# Mutational analysis of a minibinder against a Gemmatimonadota protein

The starting design was a 73-residue minibinder that lay with its first helix across the target, a surface-adhesin protein E-like domain-containing protein from Gemmatimonadota. All structures and effects on binding were predicted from modelled interfaces, and none was measured.

Target sequence: MRLPSLLLLCALSTAAHAQAANTRWQDIGKTSSGNTVYVDARSVKDSVGMKVALVRTVYAEPVSTPQGPITGSRARAMFDCANQKVAVLENIIYHDERANRIYRQSAPRQPGFGPALQSTFAHVAMQHLCAARR

Starting design: MEDLLELEFLELVNAVKKKHPEVEIDQKIERDGDKTTYYLYVKRGGKEKVYKAKTAEEYFKILEKVKKELEEQ

Folding the sequences together gives this model.
């Protein structure tokens, strides 16, 4: 009976996972309410005047609901830079993102384009993603 | 459309509650066949204002107007 090569493999897996989590989210600014908006830079796709990205919002202060506080969201959204419109392709709204406690999760069959209202995550993300189109 | 509305509505509530914690804001979307009606309820000091829209475009304008007005007070 020989002896314990299996222990080294577990250590490598742990290190790789931790490093990926630490570098995923690019801080792209704040809303007027002080909410921090992040983009997963590796998720950004560019197609024919559109940008698709995973956008994360962390609320400065929780929003109270009858079902408990909401602390942030992740949304995969399509940004139409020319028309300044955005469509949410899928989203998760969190009670607690770190614990993966979900308030609501959705992926609409027919997402529609709407305005990026001033001082929202959509406006912050649109300004960041569409600035590179010059 | 409804996912963008929900997210932007939550940010409206967040912004208003930061400055005006006494204000209560609720949203309701009613569907009747192909017709959609949007309601925004704003309650302050025991008085309630109800805004109604029959298109999403009109409703987004209402959200923007209400957010601006409450942030400026």
């Amino acid at each position: 009976m020989r002896l314990p090569s299996l222990l080294l493999l577990c250590a490598l897996s742990t290190a790789a996972h931790a490093q990926a989590a630490n570098t995923r989210w690019q801080d792209i600014g704040k809303t007027s309410s002080g909410n921090t908006v992040y983009v997963d830079a590796r998720s950004v796709k560019d197609s024919v005047g559109m940008k698709v990205a995973l956008v994360r919002t962390v609320y400065a202060e929780p929003v109270s609901t009858p079902q408990g506080p909401i602390t942030g969201s992740r949304a995969r959204a399509m940004f139409d830079c020319a028309n300044q419109k955005v469509a949410v392709l899928e989203n998760i709204i969190y009670h607690d993102e770190r614990a993966n406690r979900i308030y609501r999760q959705s992926a609409p069959r027919q997402p529609g384009f709407g305005p990026a209202l001033q001082s929202t995550f959509a406006h912050v993300a649109m300004q960041h993603l569409c600035a590179a189109r010059r | 459309m409804e996912d963008l509305l929900e997210l932007e509505f939550l940010e409206l509530v967040n912004a208003v509650k930061k400055k005006h914690p006494e204000v209560e804001i609720d949203q309701k979307i009613e569907r009747d066949g192909d017709k959609t009606t949007y309601y925004l309820y704003v309650k302050r000091g025991g008085k309630e204002k109800v805004y109604k829209a029959k298109t999403a475009e009109e409703y987004f304008k209402i959200l923007e107007k209400v957010k601006k007005e409450l942030e400026e007070q």

Residues below belong to the binder unless assigned to the target. At the start of the first helix, Leu4 and Leu7 covered a hydrophobic patch that included target Val86, Val88, Ile93 and Phe121, while Glu6 formed a salt bridge with target Arg104. Further along, Glu8, Glu11, Asn14 and Lys18 made hydrogen bonds, many to the target's backbone. The second helix rested Phe60 and Leu63 against the target loop bearing Pro115 and Leu117. Each round applied several mutations to the current lead, the best design up to that point.

1. For p.Glu8Trp/p.Val13Ser/p.Ala15Ile, the model predicted impaired binding. Trp8 still lay against target Leu117 and Thr120 but lost the hydrogen bonds that glutamate had made to both. Ser13 only grazed target Val63, where valine had packed, and Ile15 added little contact. The loss of polar and hydrophobic contacts together probably explained the result, and the starting design remained the lead.

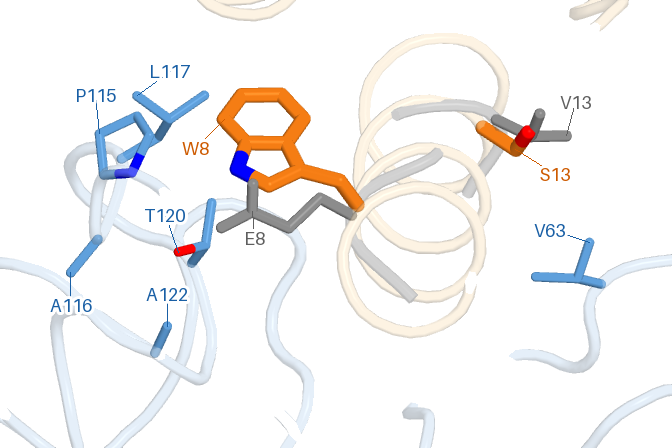
Mutations p.Glu8Trp/p.Val13Ser near target Val63, Leu117 and Thr120, with old side chains gray, new ones orange and target residues blue. Dashes in these pictures mark polar contacts in a single prediction; the discussion ignores those that don't recur across predictions.

2. The predicted change in binding for p.Asp3Pro/p.Ala15Ile/p.Lys67Arg was an increase. Pro3 stayed against target Val88 and Pro108 but gave up hydrogen bonds to target Asn91 and Ser106. Arg67 settled on target Ser119, which lysine had only brushed, and Ile15 just reached the same serine. Glu11 and Lys19 gained hydrogen bonds to target Asn35 and Ser32, respectively. Closer engagement of this polar region may have outweighed the losses. All three mutations were carried forward.

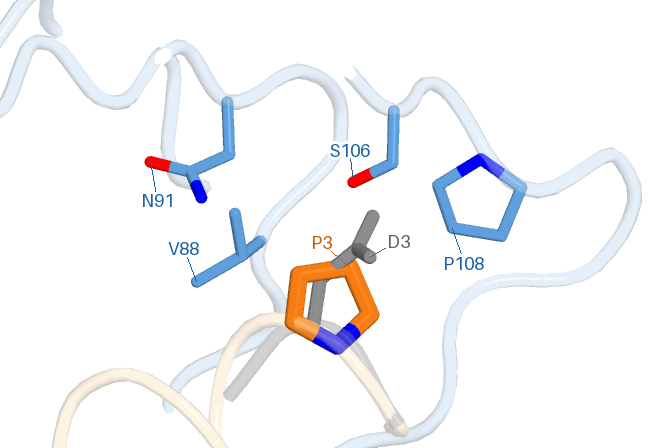
Mutation p.Asp3Pro beside target Val88, Asn91, Ser106 and Pro108.

3. The p.Leu10Tyr/p.Glu11Leu/p.Lys17Arg/p.Phe60Ser variant was predicted to be a far worse binder than the current lead. It could not be placed reliably, so only the former contacts were informative. Glu11 had hydrogen-bonded to target Thr31, Ser33 and Asn35, which a leucine side chain cannot do. Leu10 had covered target Ile70, and Phe60 target Pro115, so hydrophobic packing may also have suffered. The lead was unchanged.

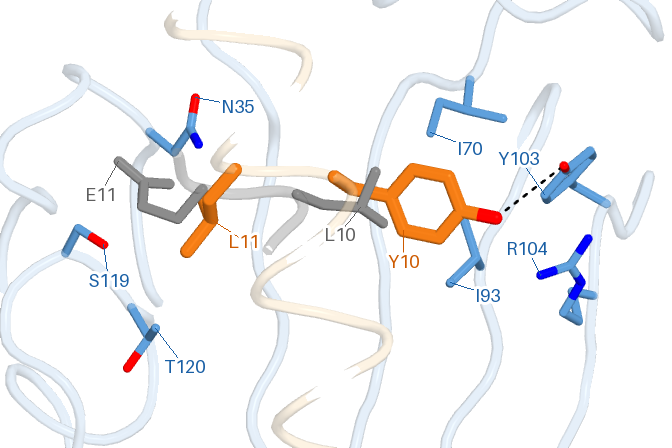
Mutations p.Leu10Tyr/p.Glu11Leu with target Asn35, Ile70, Ile93 and Thr120.

4. As far as predicted binding went, p.Leu4Lys/p.Leu10Met/p.Lys17Arg was highly detrimental, and it was discarded. No dependable complex emerged. In the lead, Leu4 sat on target Val86, Val88 and Gly114, a nonpolar surface where burying a charged lysine would probably be costly. Effects of replacing Leu10, on target Ile70, or the peripheral Lys17 could not be excluded.

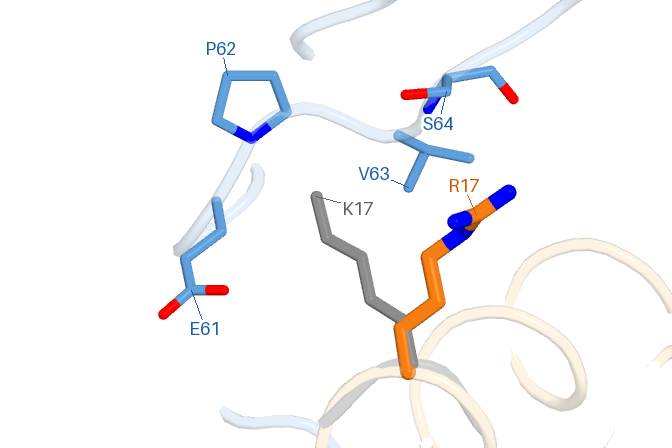
Mutation p.Lys17Arg, laid onto the earlier design's pose, near target Pro62 and Val63.

5. Against the target, p.Leu4Lys/p.Glu11Asp/p.Lys17Tyr/p.Glu64Gln was computed to perform far worse than the current lead, which was retained. The variant's position was uncertain. Lys17 and Glu64 had made only glancing contacts, whereas Leu4 and Glu11 were central to the interface. The recurrence of lysine at position 4 again suggested a mismatch with the target's valines, without isolating it.

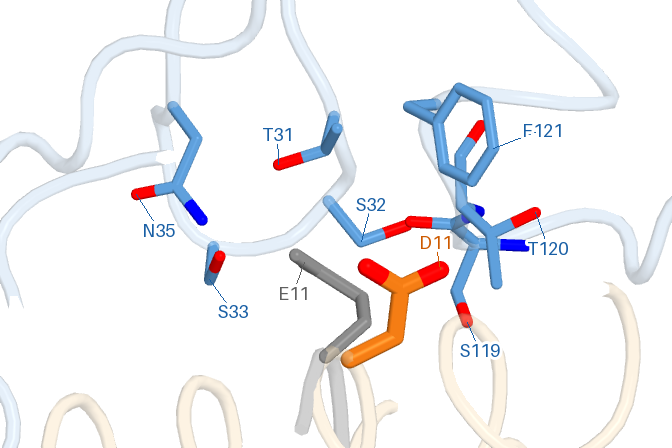
Mutation p.Glu11Asp, superposed on the earlier pose, with target Thr31, Ser33, Asn35 and Thr120.

6. Evaluation of p.Glu11Leu/p.Lys17Val/p.Phe60Tyr predicted a much looser binder than the current lead. No trustworthy arrangement was obtained, and the variant was dropped. Tyrosine preserved the aromatic ring that had met target Pro115, but leucine removed the carboxylate serving target Thr31, Ser33 and Asn35. As in round 3, leaving these polar groups without a partner was a plausible cause.

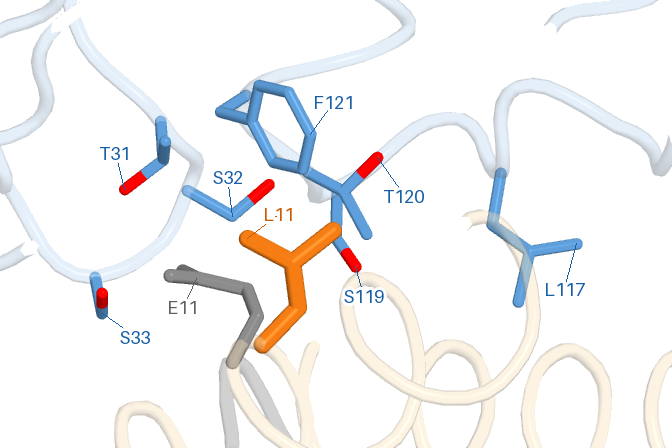
Mutation p.Glu11Leu, superposed on the earlier pose, with target Thr31, Ser33, Thr120 and Phe121.

7. For p.Pro3Asp/p.Glu6Phe/p.Asn14Ser, the model predicted improved binding. Phe6 surrendered the salt bridge to target Arg104 but still packed against that residue and target Ile93, and now reached target Ile70 and Tyr103. This largely nonpolar site appeared to suit an aromatic ring. The restored Asp3 hydrogen-bonded to target Ser106, and Ser14 to target Asn35, which Asn14 had only skimmed in the lead. Any of these could have contributed, and the variant became the lead.

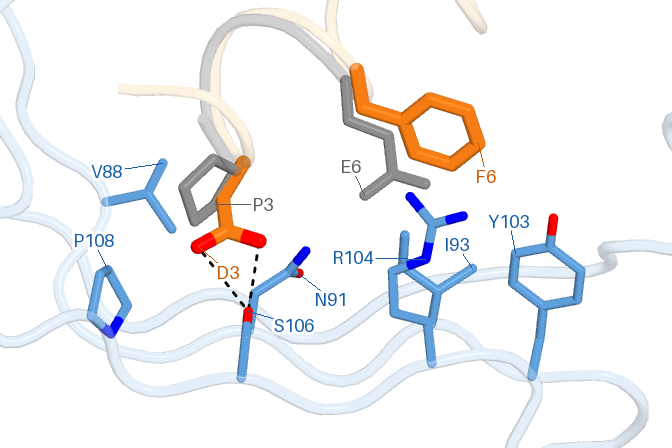
Mutations p.Pro3Asp/p.Glu6Phe among target Asn91, Ile93, Tyr103, Arg104 and Ser106.

8. The predicted change in binding for p.Glu2Phe/p.Glu11Asp/p.Leu63Met was negligible, so the lead stood. The shorter Asp11 lost hydrogen bonds to target Thr31, Ser32 and Ser33, kept the bond to target Asn35 and gained another to the backbone of target Phe121, perhaps an even exchange. Position 2 had no stable contact before or after, and Met63 lay on target Leu117 as leucine had.

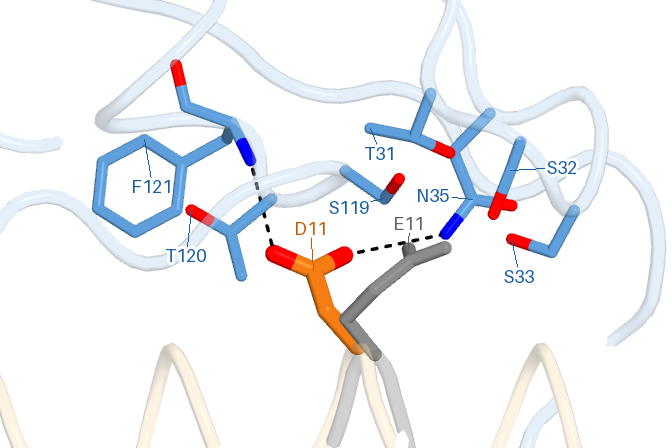
Mutation p.Glu11Asp with target Thr31, Ser33, Asn35 and Phe121.

9. The p.Leu4Val/p.Leu10Tyr/p.Glu11Leu variant was modelled as a far worse binder than the current lead and was not kept. Without a reliable pose, the reasons remained conjectural. Valine might have fallen short of target Val86 and Val88, tyrosine might have crowded target Tyr59 and Ile70, and Leu11 again offered no side-chain hydrogen bonds.

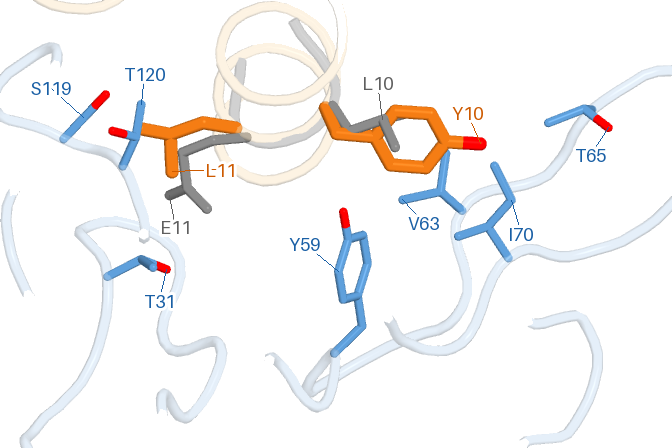
Mutations p.Leu10Tyr/p.Glu11Leu, laid onto the earlier pose, near target Thr31, Tyr59, Ile70 and Thr120.

10. In terms of predicted binding, p.Leu7Ile/p.Glu11Asp/p.Lys19Ile was strongly detrimental. Ile7 retained target Asn91 and Phe121 but lost target Ile93, possibly because isoleucine branches closer to the backbone. Ile19 forfeited the hydrogen bond to target Ser32. Asp11 bonded to the backbone of target Phe121 but, unlike in round 8, not to target Asn35. Because aspartate had been tolerated then, the accompanying mutations seemed implicated. The lead was retained.

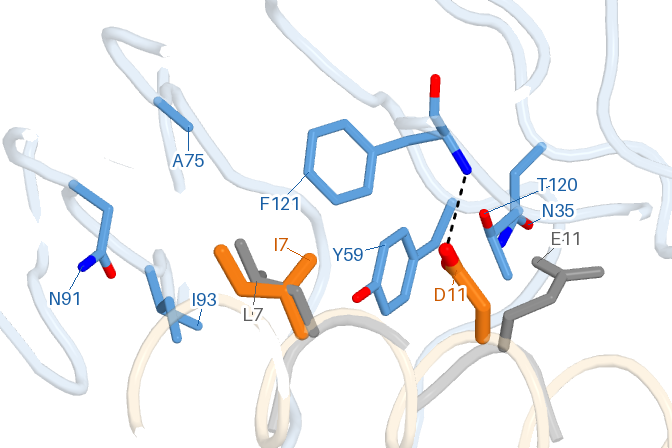
Mutations p.Leu7Ile/p.Glu11Asp with target Asn35, Asn91, Ile93 and Phe121.

11. Against the target, p.Phe6Leu/p.Glu8Arg/p.Glu11Asp/p.Lys19His was predicted to perform much worse than the current lead. Leu6 no longer reached target Ile70 or Tyr103, Arg8 lost the hydrogen bonds to target Leu117 and Thr120, and Asp11 again missed target Asn35. His19 preserved the backbone bond to target Ser32. The damage was probably spread along the helix, and none of the mutations was kept.

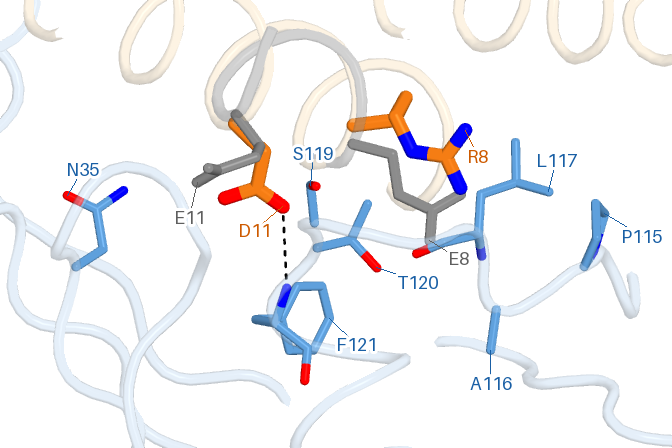
Mutations p.Glu8Arg/p.Glu11Asp beside target Asn35, Leu117, Thr120 and Phe121.

12. When p.Leu4Met/p.Ser14Arg/p.Arg67Lys was evaluated, the computed result was a far looser binder, leaving the lead in place. The complex could not be modelled with confidence. Arginine may have been too large for the space where Ser14 bonded to target Asn35, and methionine may have fitted the target's valines less well than Leu4. Arg67 had been only lightly in contact with target Ser119.

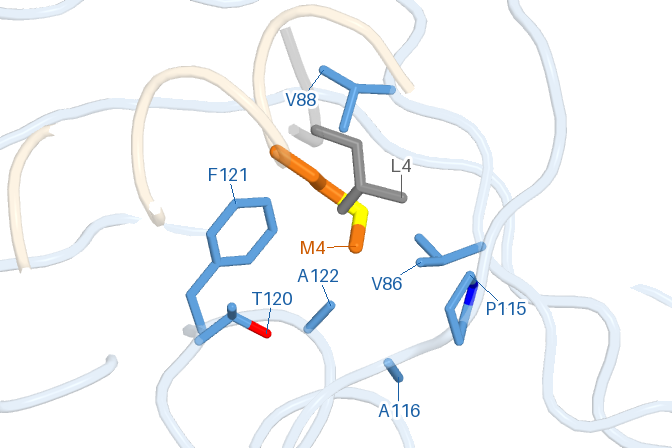
Mutation p.Leu4Met near target Val86, Val88 and Phe121.

13. For p.Asp3Glu/p.Ser14His/p.Phe60Leu, the model predicted severely impaired binding, and the variant was set aside. The mutated residues' own contacts did not explain this: all were preserved, and His14 even added packing against target Tyr59 and Val63. Elsewhere, however, Phe6 lost target Ile70, Leu10 lost target Tyr59, and Glu11 lost its bond to target Ser32. The bulkier histidine may have displaced the helix.

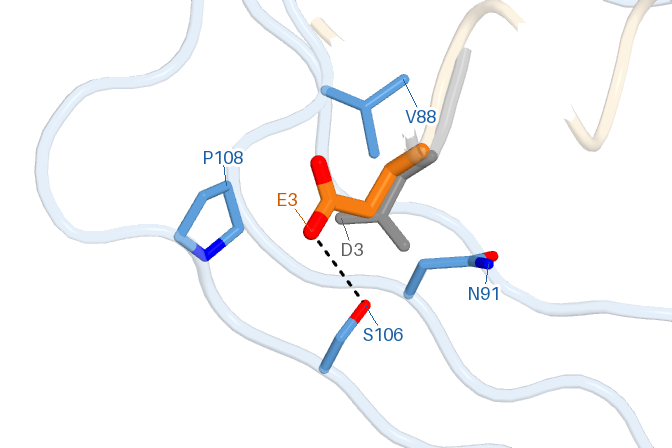
Mutation p.Asp3Glu beside target Val88, Asn91, Ser106 and Pro108.

14. The computed change in binding for p.Glu8Thr/p.Glu11Asp/p.Gln27Lys/p.Glu64Asp was an increase. Thr8 kept only its packing against target Leu117, Asp11 bonded to target Asn35 and Phe121 as in round 8, and Lys27 made no lasting contact. Along the second helix, Asp64 packed against target Leu117, which glutamate had merely grazed, Arg67 bonded to the backbone of target Gln118, and Glu71 to target Ser32 and Ser119. Shorter side chains may have let this helix approach more closely, offsetting contacts lost around target Ser33. All four mutations were carried forward.

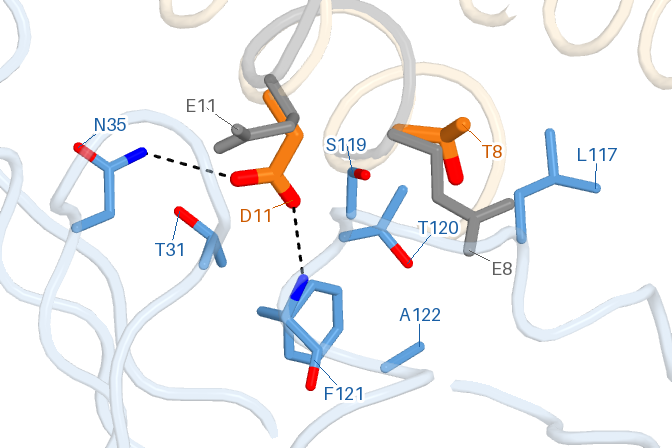
Mutations p.Glu8Thr/p.Glu11Asp with target Asn35, Leu117, Thr120 and Phe121.

15. The p.Asp11Glu/p.Ser14Asn/p.Asp64Glu variant was predicted to be a worse binder than the current lead and was not adopted. Glu11 regained hydrogen bonds to target Thr31 and Ser33 but lost that to target Phe121, and Asn14 no longer bonded to target Asn35. Glu64 still met target Leu117, although Thr8 lost it and Arg67 lost its bond to target Gln118. Each reversion lengthened a side chain, consistent with a preference for a close fit.

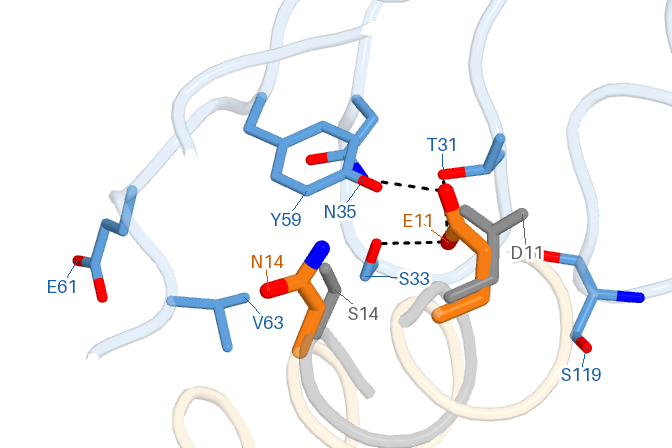
Mutations p.Asp11Glu/p.Ser14Asn among target Thr31, Ser33, Asn35 and Tyr59.

16. As far as predicted binding went, p.Phe6Tyr/p.Leu63Ile/p.Asp64Asn was about neutral, and the lead was kept. Tyr6 gained a hydrogen bond to target Tyr103 but lost contact with target Ile70, changes that may have cancelled. Ile63 and Asn64 both rested on target Leu117, and a negative charge at position 64 appeared dispensable.

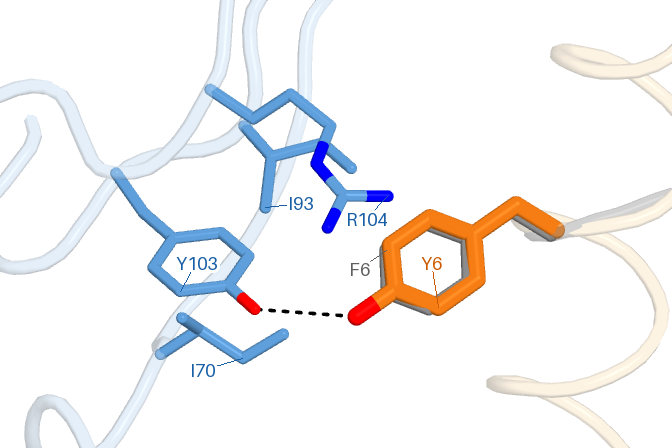
Mutation p.Phe6Tyr among target Ile70, Ile93, Tyr103 and Arg104.

17. Against the target, p.Asp3Ser/p.Ser14Trp/p.Ile15Lys was modelled as performing far worse than the current lead. Ser3 hydrogen-bonded to target Asn91 and Ser106, and Lys15 to target Ser32. Trp14, however, exchanged the bond to target Asn35 for packing on target Tyr59 and Val63. As in round 13, Phe6 lost target Ile70 and Leu10 lost target Tyr59, suggesting that bulk at position 14 acted as a wedge. The variant was discarded.

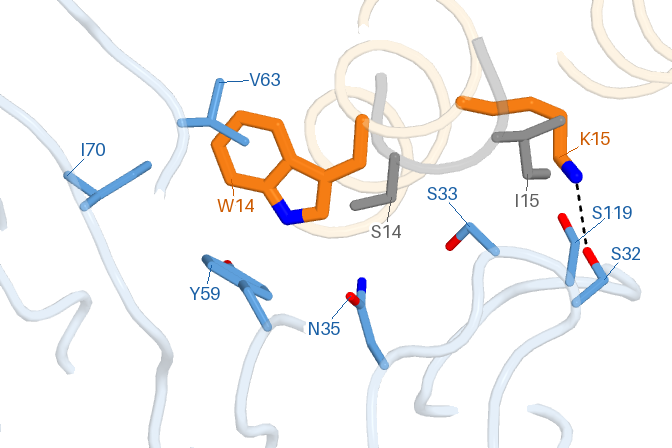
Mutations p.Ser14Trp/p.Ile15Lys near target Ser32, Asn35, Tyr59 and Val63.

18. Evaluation of p.Phe6Ala/p.Ser14Phe/p.Leu63Glu/p.Arg67Asn predicted a much looser binder, so the lead stood. No credible placement was found. Alanine removed the ring that had covered target Ile70, Ile93 and Tyr103, while Phe14 put bulk where serine had bonded to target Asn35. A charge near target Leu117 and the removal of arginine from target Gln118 could also have contributed.

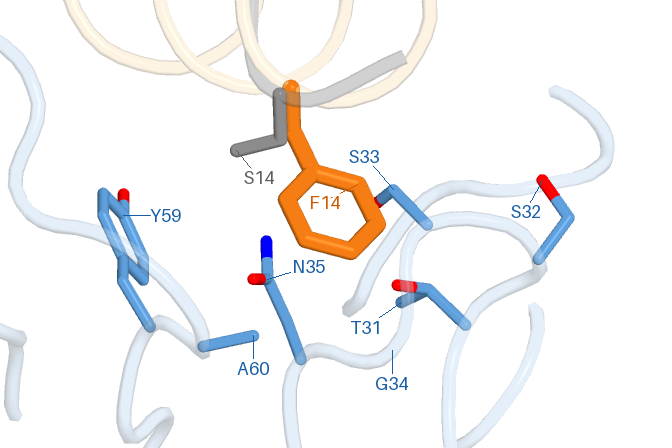
Mutation p.Ser14Phe, laid onto the earlier pose, near target Ser33, Asn35 and Tyr59.

19. For p.Ser14His/p.Asp64Lys/p.Glu71Gln, the model predicted greatly impaired binding, and the lead was unchanged. Lys64 stayed on target Leu117, but Gln71 lost the hydrogen bonds to target Ser32 and Ser119. His14 kept a bond to target Asn35, while Asp11 lost its own. Phe6 and Leu10 again parted from target Ile70 and Tyr59, respectively, supporting the inference that a large residue at position 14 unseated the helix.

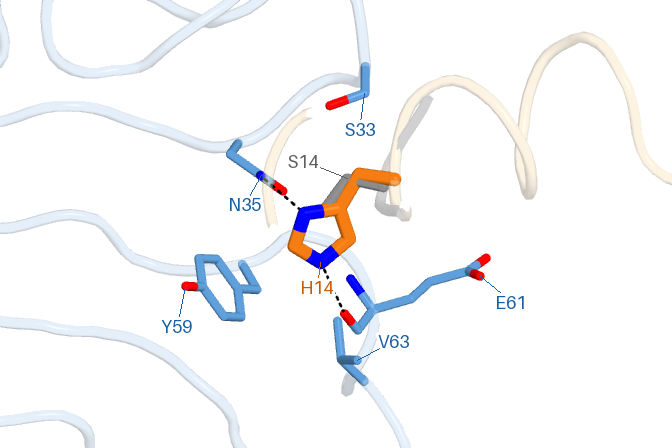
Mutation p.Ser14His beside target Asn35, Tyr59 and Val63.

The best design overall came from round 14. It differed from the start by p.Glu6Phe/p.Glu8Thr/p.Glu11Asp/p.Asn14Ser/p.Ala15Ile/p.Gln27Lys/p.Glu64Asp/p.Lys67Arg, had a confidently modelled interface and was predicted to bind far better.

Final design: MEDLLFLTFLDLVSIVKKKHPEVEIDKKIERDGDKTTYYLYVKRGGKEKVYKAKTAEEYFKILDKVRKELEEQ

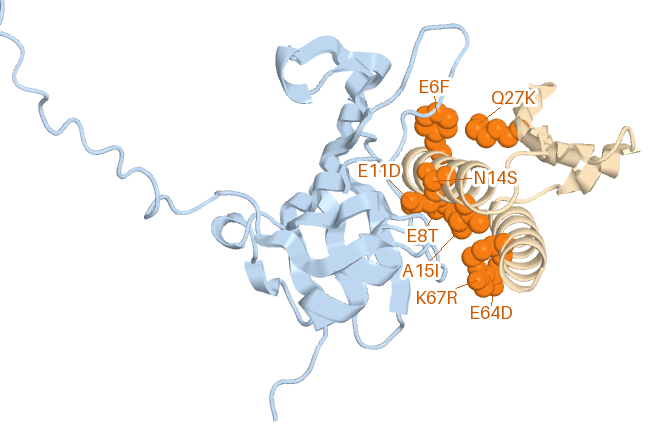
The whole final complex, with the target pale blue, the binder pale orange and side chains that differ from the start as orange spheres.

Because mutations were always made in groups, preferences at single positions remained inferences. The predictions favored a hydrophobic face on the first helix, with Leu4 on target Val86 and Val88, Leu7 on target Ile93 and Phe121, and Leu10 on target Tyr59 and Ile70. An aromatic residue at position 6, either phenylalanine or tyrosine, extended that face to target Tyr103. Met1 and Val13 flanked it, against target Phe113 and Val63, respectively.

Around this face, the predictions favored short polar side chains: Asp3 bonding to target Ser106, Thr8 resting on target Leu117, Asp11 bridging target Asn35 and the backbone of target Phe121, and Ser14 also engaging target Asn35. Glutamate served at position 11 in earlier leads. The second helix contributed most with aspartate or asparagine at position 64, and with Arg67 and Glu71 hydrogen-bonding to the target's loops.

The changes to avoid, judged by the poorest predicted binders, were bulky residues at position 14, leucine at position 11, replacement of the leucines at positions 4, 7 and 10, and removal of the ring at position 6. Extra contacts from a larger side chain appeared to be of little value when its neighbours lost theirs.